The target is a surface-adhesin protein E-like domain-containing protein from Betaproteobacteria.

Target sequence: MLGIAVCLLAAPGWANGPWEVVLETPAEVVAVDRSSLRRDTHRVSFRERRSLRGGQLDAYSQRPLREVLVKRVIDCRTRRIATLSNAVFSNDDALVEHRAVHLSDAVWKSVRQDDPVFRQVCGGS

Starting nanobody, numbered sequentially: QVKLEESGGGSVQTGGSLRLTCAASGRTSSPYQFGWFRQAPGKEREFVSGISRSGGNTGYADSVKGRFTISRDNAKNTVDLQMNSLKPEDTAIYYCAASPWDSYVFIEVLWQYWGQGTQVTVSS

Folding the sequences together gives this model.
């Protein structure tokens, strides 16, 4: 009856389990899958989910997009990040894009020290 | 691997035109998909336009359709954004981005290479 449900928007089903929200904006909610963290010295791989709040369309089909799942790796020592795979889903749960690369082919870029994903993955010590 | 440098930014009156160029250097033996994104002060970065590796497919944000045209020159490894009928709302830093895959989903996290940006200011 009261507006509590409007203020407490949860992801569908059981998606709130291991996902930790690190950023909320009008365009998206960014979360890190806590159970996916794999540490190898200074490198941490993990899954990231971006829940899209609307307006983004698949350019080919014009389907509204719901979420992007990515697997990323951060080198916490050098503050560099790479995306290893992505999967993009429409509002009707169709998989509209899926890509993956081997780590040896991954493209690394700098990530800011204040980046919320970097802080969540590397900042715990 | 790939370095992107934007040029052509500047100040222009409402209704004016600018042409942005993004030059790619480094490992450019294969064609890349290119995109233009922009970020106005206090706003999130948003997609403007994209062009496939072959150049056969282009995409535009609704706010720029009919006013902006993306094109590429694979021999020079450049991509251009012709911006006509500019409005104050087009004021932003414009970024070139590149990806080794054709993607029909123009979401920022899916793009691997980014330029440093060039300022476009449209005055009334």

Every structure and binding outcome described here is computed rather than measured.

## Variant 1

What does Y104H + I107V do in the nanobody's CDR3?

Prediction: It ranks far better and becomes the parent sequence. H104 keeps tyrosine's contacts with target A59 and Y60 and adds hydrogen bonds to D58, V96 and E97, plausibly because its compact, polar ring suits this acidic patch. The shorter binder V107 loses target L65 and only grazes L52 and V68. Neither edit is tested alone.

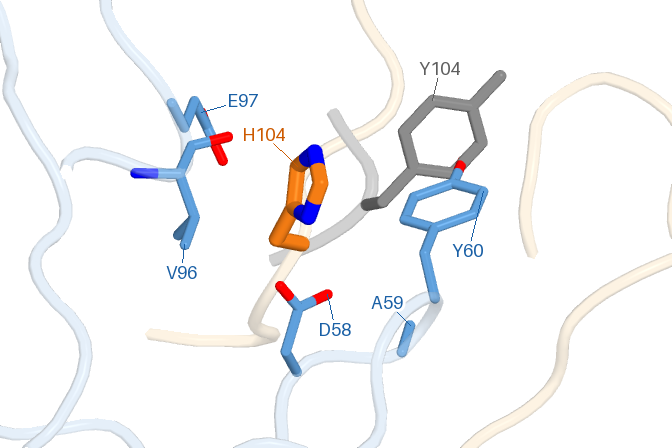
Y104H beside target D58, A59, Y60, V96 and E97, with the old side chain gray, the new one orange and target residues blue. In every panel, a dashed line is a polar contact in that particular model; the text counts only contacts that most of the models share.

## Variant 2

How does shortening a CDR3 side chain with L110V fare?

Prediction: It is a poorer predicted binder, so the parent sequence stays. Valine still touches target N86 but no longer V68, suggesting that leucine's reach is useful.

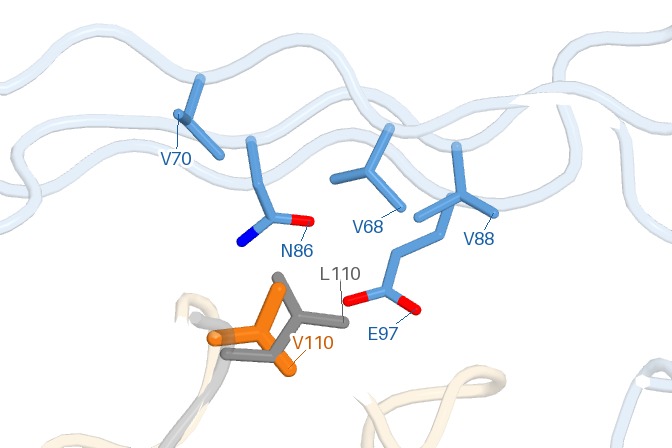
L110V with target V68, V70, N86 and V88.

## Variant 3

What follows from N57H in CDR2 together with V109Q + L110R?

Prediction: The variant ranks far worse and is dropped, with no reliable placement on the target. In the parent sequence, N57 brushes target A59, V109 meets R50, V70 and R72, and L110 meets V68 and N86. Polar replacements may suit the target's valines poorly, but the edits cannot be separated.

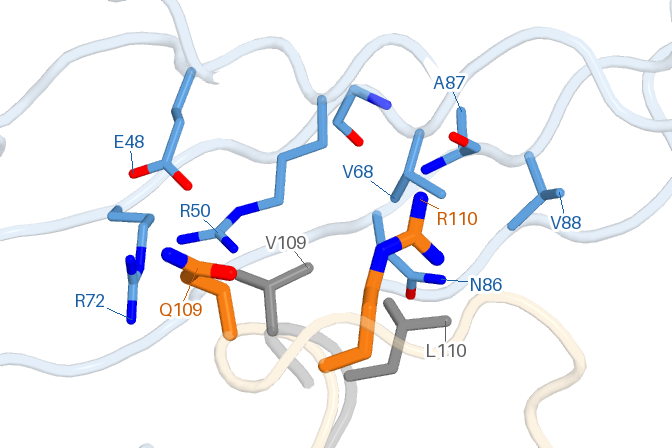
V109Q + L110R laid onto the parent sequence's pose, near target R50, V68, R72 and N86.

## Variant 4

What if D102L puts a hydrophobic residue in CDR3 beside target R99?

Prediction: It is predicted to weaken binding greatly and is discarded. The backbone hydrogen bond to R99 disappears, and leucine makes only glancing contact with target E97 and R99. Binder W101 gains contacts while H104 loses some, suggesting that aspartate helps position the loop.

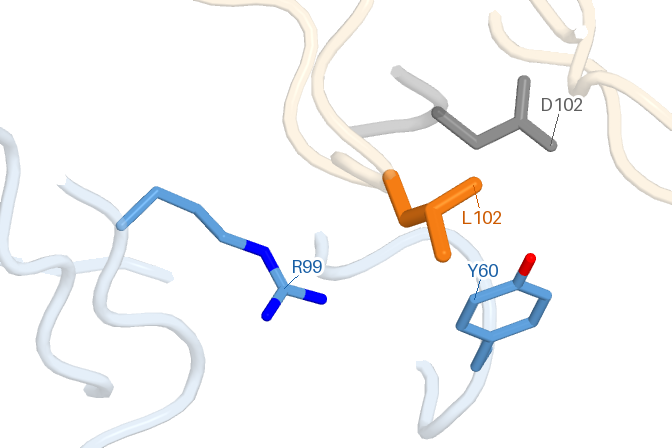
D102L with target Y60 and R99.

## Variant 5

How does a larger ring at the end of CDR3, Y113W, compare?

Prediction: It ranks worse and is not kept. Either ring rests against target V107, but binder H104 loses contacts with target D58 and V96. The extra bulk may shift the loop without finding a new partner.

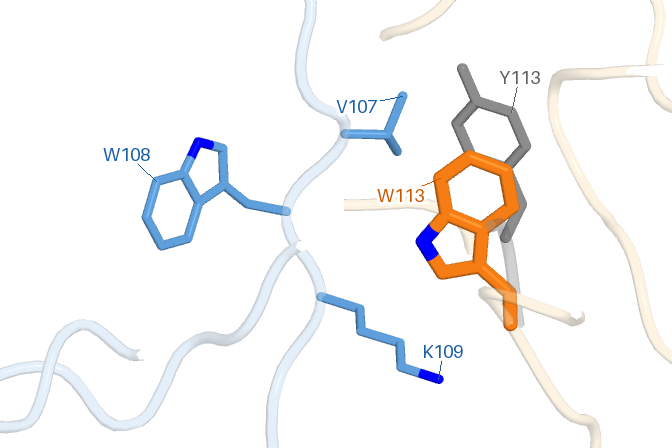
Y113W with target V107, W108 and K109.

## Variant 6

What comes of the aromatic edits W101Y + D102Y + Y113W?

Prediction: This far poorer predicted binder has no dependable pose and is set aside. The edits change the residue lying against target R99 and V101, the aspartate whose backbone bonds to R99, and the ring beside target V107. Only Y113W has been tried alone, with a smaller penalty.

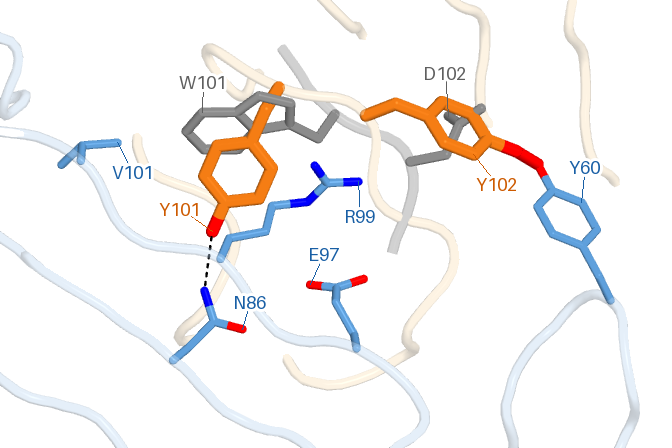
W101Y + D102Y with target Y60, N86, E97, R99 and V101.

## Variant 7

What is the effect of H104N + L110E?

Prediction: The pair ranks far worse and is rejected, and its position on the target is uncertain. Asparagine can hydrogen-bond but lacks histidine's ring against target Y60, while glutamate brings charge where leucine met target V68. Either could contribute.

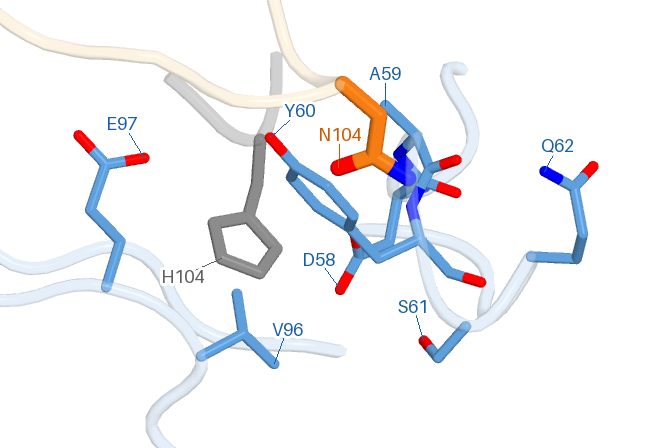
H104N laid onto the parent sequence's pose, near target D58, A59, Y60, V96 and E97.

## Variant 8

How does V109E + Q112A fare, with an acid facing the target's arginines?

Prediction: It is predicted to bind more weakly, leaving the parent sequence unchanged. E109 forms a salt bridge with target R50, but loses V70 and approaches the like charges of target E28 and D115, which may outweigh the gain. A112 retains glutamine's contact with target V107.

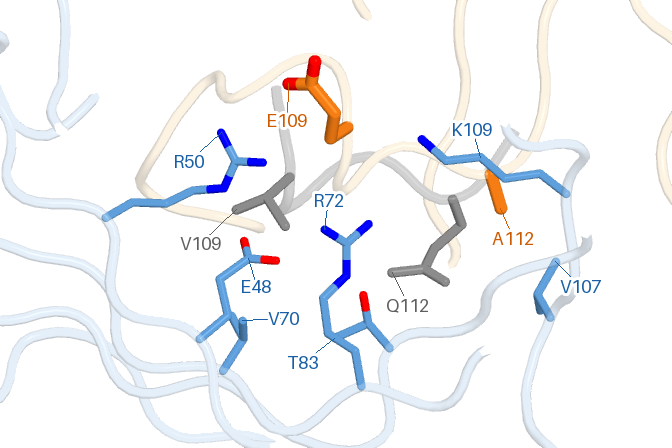
V109E + Q112A with target R50, V70, R72, V107 and K109.

## Variant 9

What about V109L, which keeps that site hydrophobic?

Prediction: It ranks far worse and is dropped. Leucine touches the same target R50, V70 and R72, yet binder L110 loses target V68 and H104 loses its packing against E97. The site seems sized for valine.

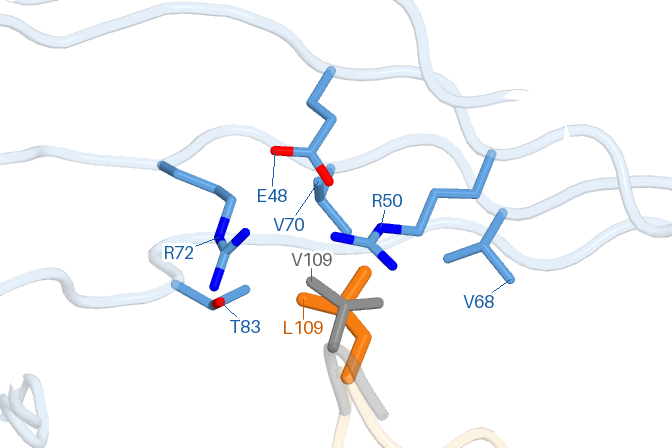
V109L with target R50, V68, V70 and R72.

## Variant 10

What happens when D102G + S103G removes neighboring CDR3 side chains?

Prediction: The result is a poorer predicted binder and is not retained. Both glycines bond to target E97 through their backbones, as a substitute for serine's bond, but the bond to R99 is lost. Added flexibility may also make the loop costlier to order.

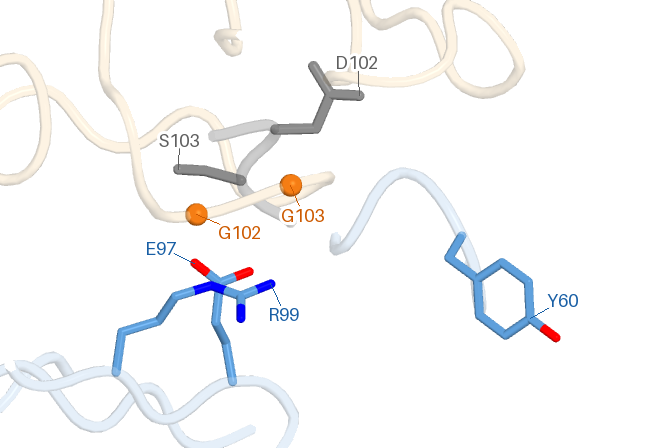
D102G + S103G with target Y60, E97 and R99.

## Variant 11

What does adding a negative charge to CDR3 with Q112D do?

Prediction: It is predicted to strengthen binding and joins the parent sequence. Aspartate keeps the contact with target V107, and binder W111 gains a backbone hydrogen bond to target K109. That bond also appeared in variant 8, so it is unlikely to be the whole explanation.

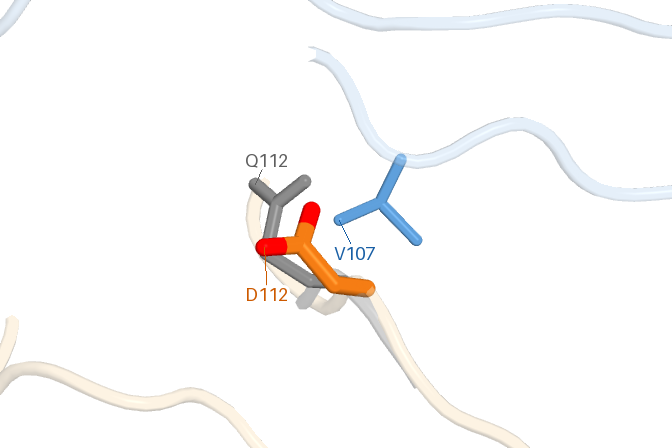
Q112D with target V107.

## Variant 12

How does S30T + P100I + W111F, spanning CDR1 and CDR3, compare?

Prediction: It ranks better, and all three edits are carried forward. Where proline made no lasting contact, I100 lies against target V101 and V107, a good hydrophobic match. Binder W101 gains target T83 and A100, though H104 loses some contacts. F111 keeps the backbone bond to target K109, and position 30 stays off the interface. This variant alone cannot apportion the gain.

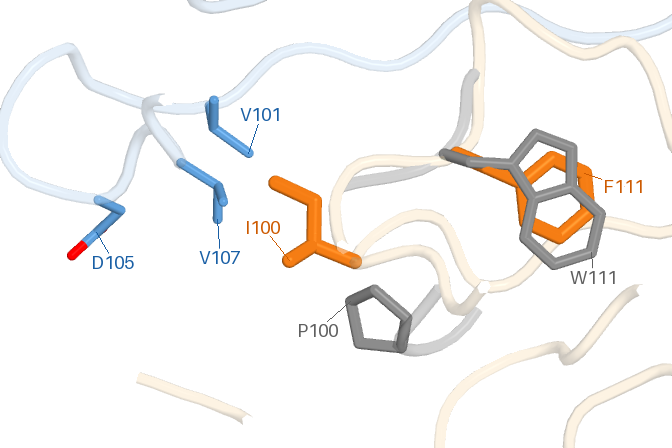
P100I + W111F with target V101, D105 and V107.

## Variant 13

What do P31I + R53L change in CDR1 and CDR2?

Prediction: The variant ranks about the same, and the parent sequence stands. Neither position consistently touches the target before or after, which probably explains the tolerance.

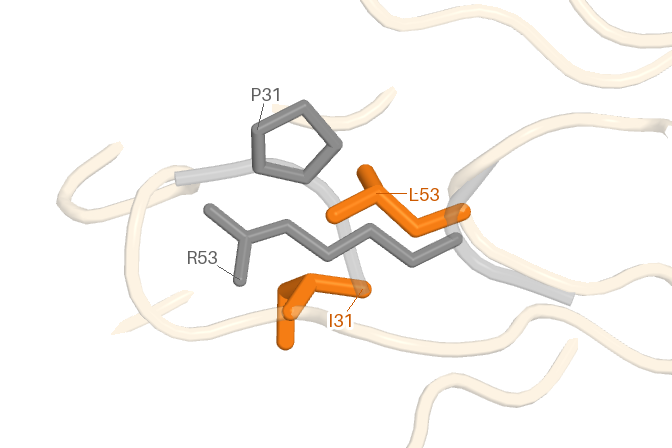
P31I + R53L, with the old binder laid onto the new pose and no target residue close enough to draw.

## Variant 14

How does N57I fare in CDR2?

Prediction: It ranks worse and is discarded. Asparagine and isoleucine both sit against target A59 and Y60, so the contacts do not explain the difference.

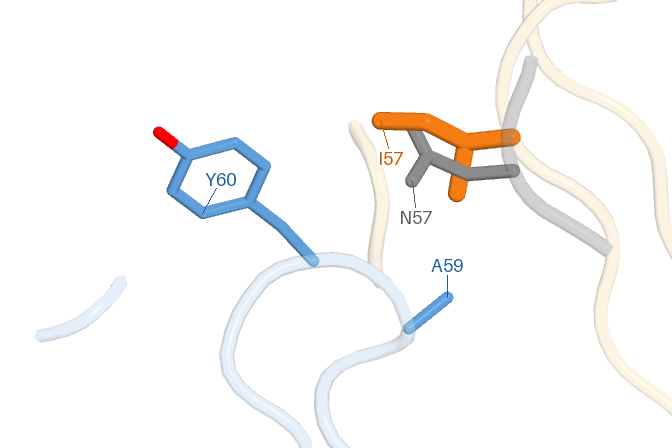
N57I with target A59 and Y60.

## Variant 15

What if F111W restores the original tryptophan?

Prediction: It is predicted to bind far more weakly, so F111 stays. The backbone bond to target K109 survives and binder H104 regains target V96, but binder N57, I100 and W101 lose contacts with target A59, V101 and T83, respectively. This isolates phenylalanine's value in the current sequence, perhaps through its effect on loop shape.

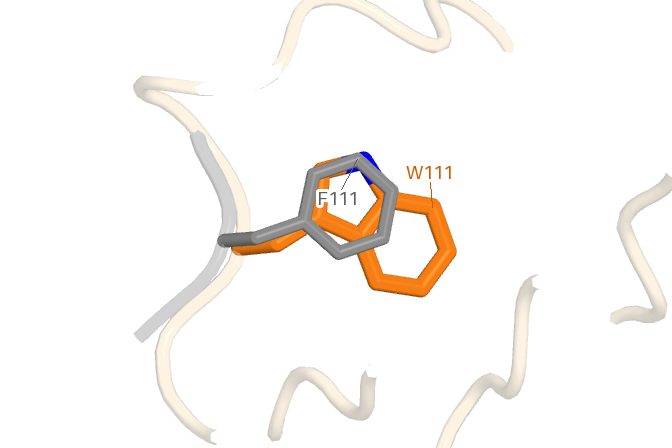
F111W, with no target residue close enough to draw.

## Variant 16

What results from I100T + D112R + Y113F?

Prediction: The combination ranks far worse and is rejected. Threonine loses isoleucine's hold on target V101 and V107, while R112 and F113 still touch target V107. Lost hydrophobic contact is a plausible cause, though the charge reversal or the missing hydroxyl may contribute.

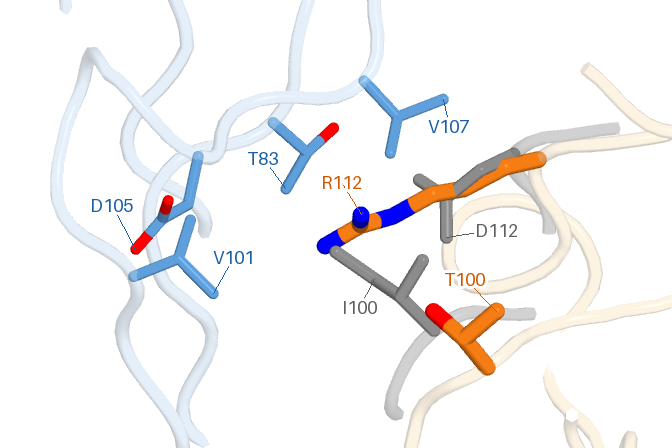
I100T + D112R with target T83, V101, D105 and V107.

## Variant 17

How does D102G + F106Y + Y113K perform?

Prediction: It is a poorer predicted binder and is not kept. G102 bonds to target E97 instead of R99, and Y106 preserves the contact with target A59. K113 keeps target V107 and bonds to W108's backbone, but may be repelled by nearby target R80. No edit can be singled out.

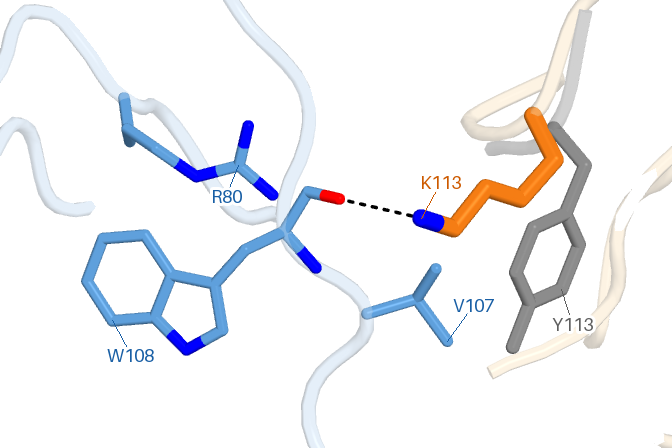
Y113K with target R80, V107 and W108.

## Variant 18

What is the effect of F34M + S54R in CDR1 and CDR2?

Prediction: Predicted binding is essentially unchanged, and the parent sequence remains. Neither the old nor the new residues make persistent contact with the target.

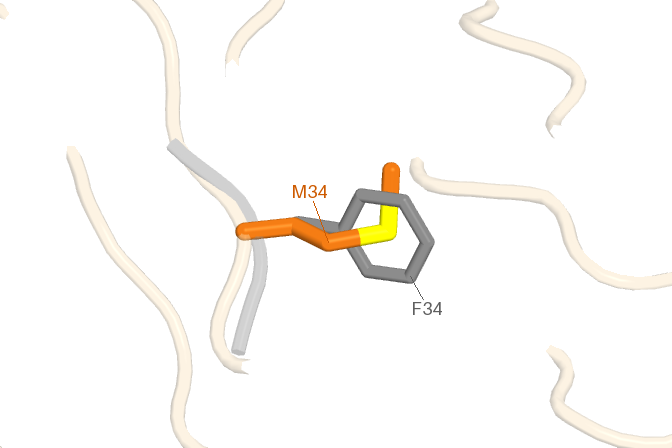
F34M, with no target residue close enough to draw.

## What the predictions favor

The best design is variant 12, carrying S30T + P100I + Y104H + I107V + W111F + Q112D. It ranks far better than the start, with a confidently modelled interface.

Final sequence: QVKLEESGGGSVQTGGSLRLTCAASGRTSTPYQFGWFRQAPGKEREFVSGISRSGGNTGYADSVKGRFTISRDNAKNTVDLQMNSLKPEDTAIYYCAASIWDSHVFVEVLFDYWGQGTQVTVSS

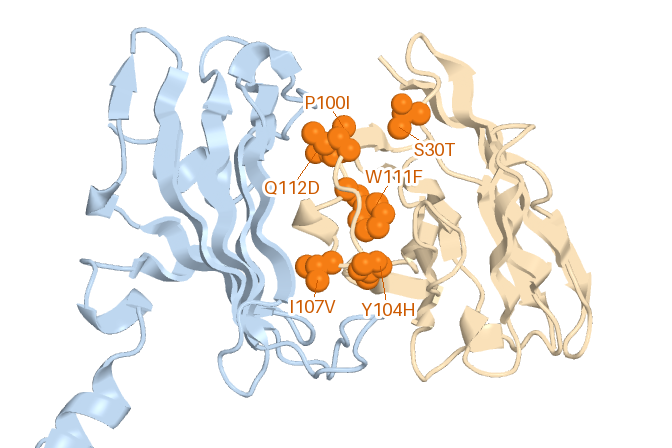
The final complex, with the target pale blue, the binder pale orange and side chains that differ from the start as orange spheres.

CDR3 carries most of the interface. The predictions favor hydrophobic residues of the right size: binder I100 against target V101 and V107, W101 across T83 to S85 and R99 to V101, V109 against R50 and V70, and L110 by N86. Binder V105 and V107 cover target L65, V88, L52 and V68.

They also favor polar residues in the middle of the loop, with binder D102, S103 and H104 bonding to target R99, E97 and A59. Near the loop's end, they prefer the smaller ring of F111, an acidic D112 and tyrosine at 113, and in CDR2 asparagine at 57. Support for I100, W101, S103, H104 and binder V107 comes from combined edits, and V105 is untested.

The single edits to avoid are leucine at 102 or 109, valine at 110, tryptophan at 111 or 113, and isoleucine at 57. Combinations that put charge at 109 or 110, or glycine at 102, also rank worse.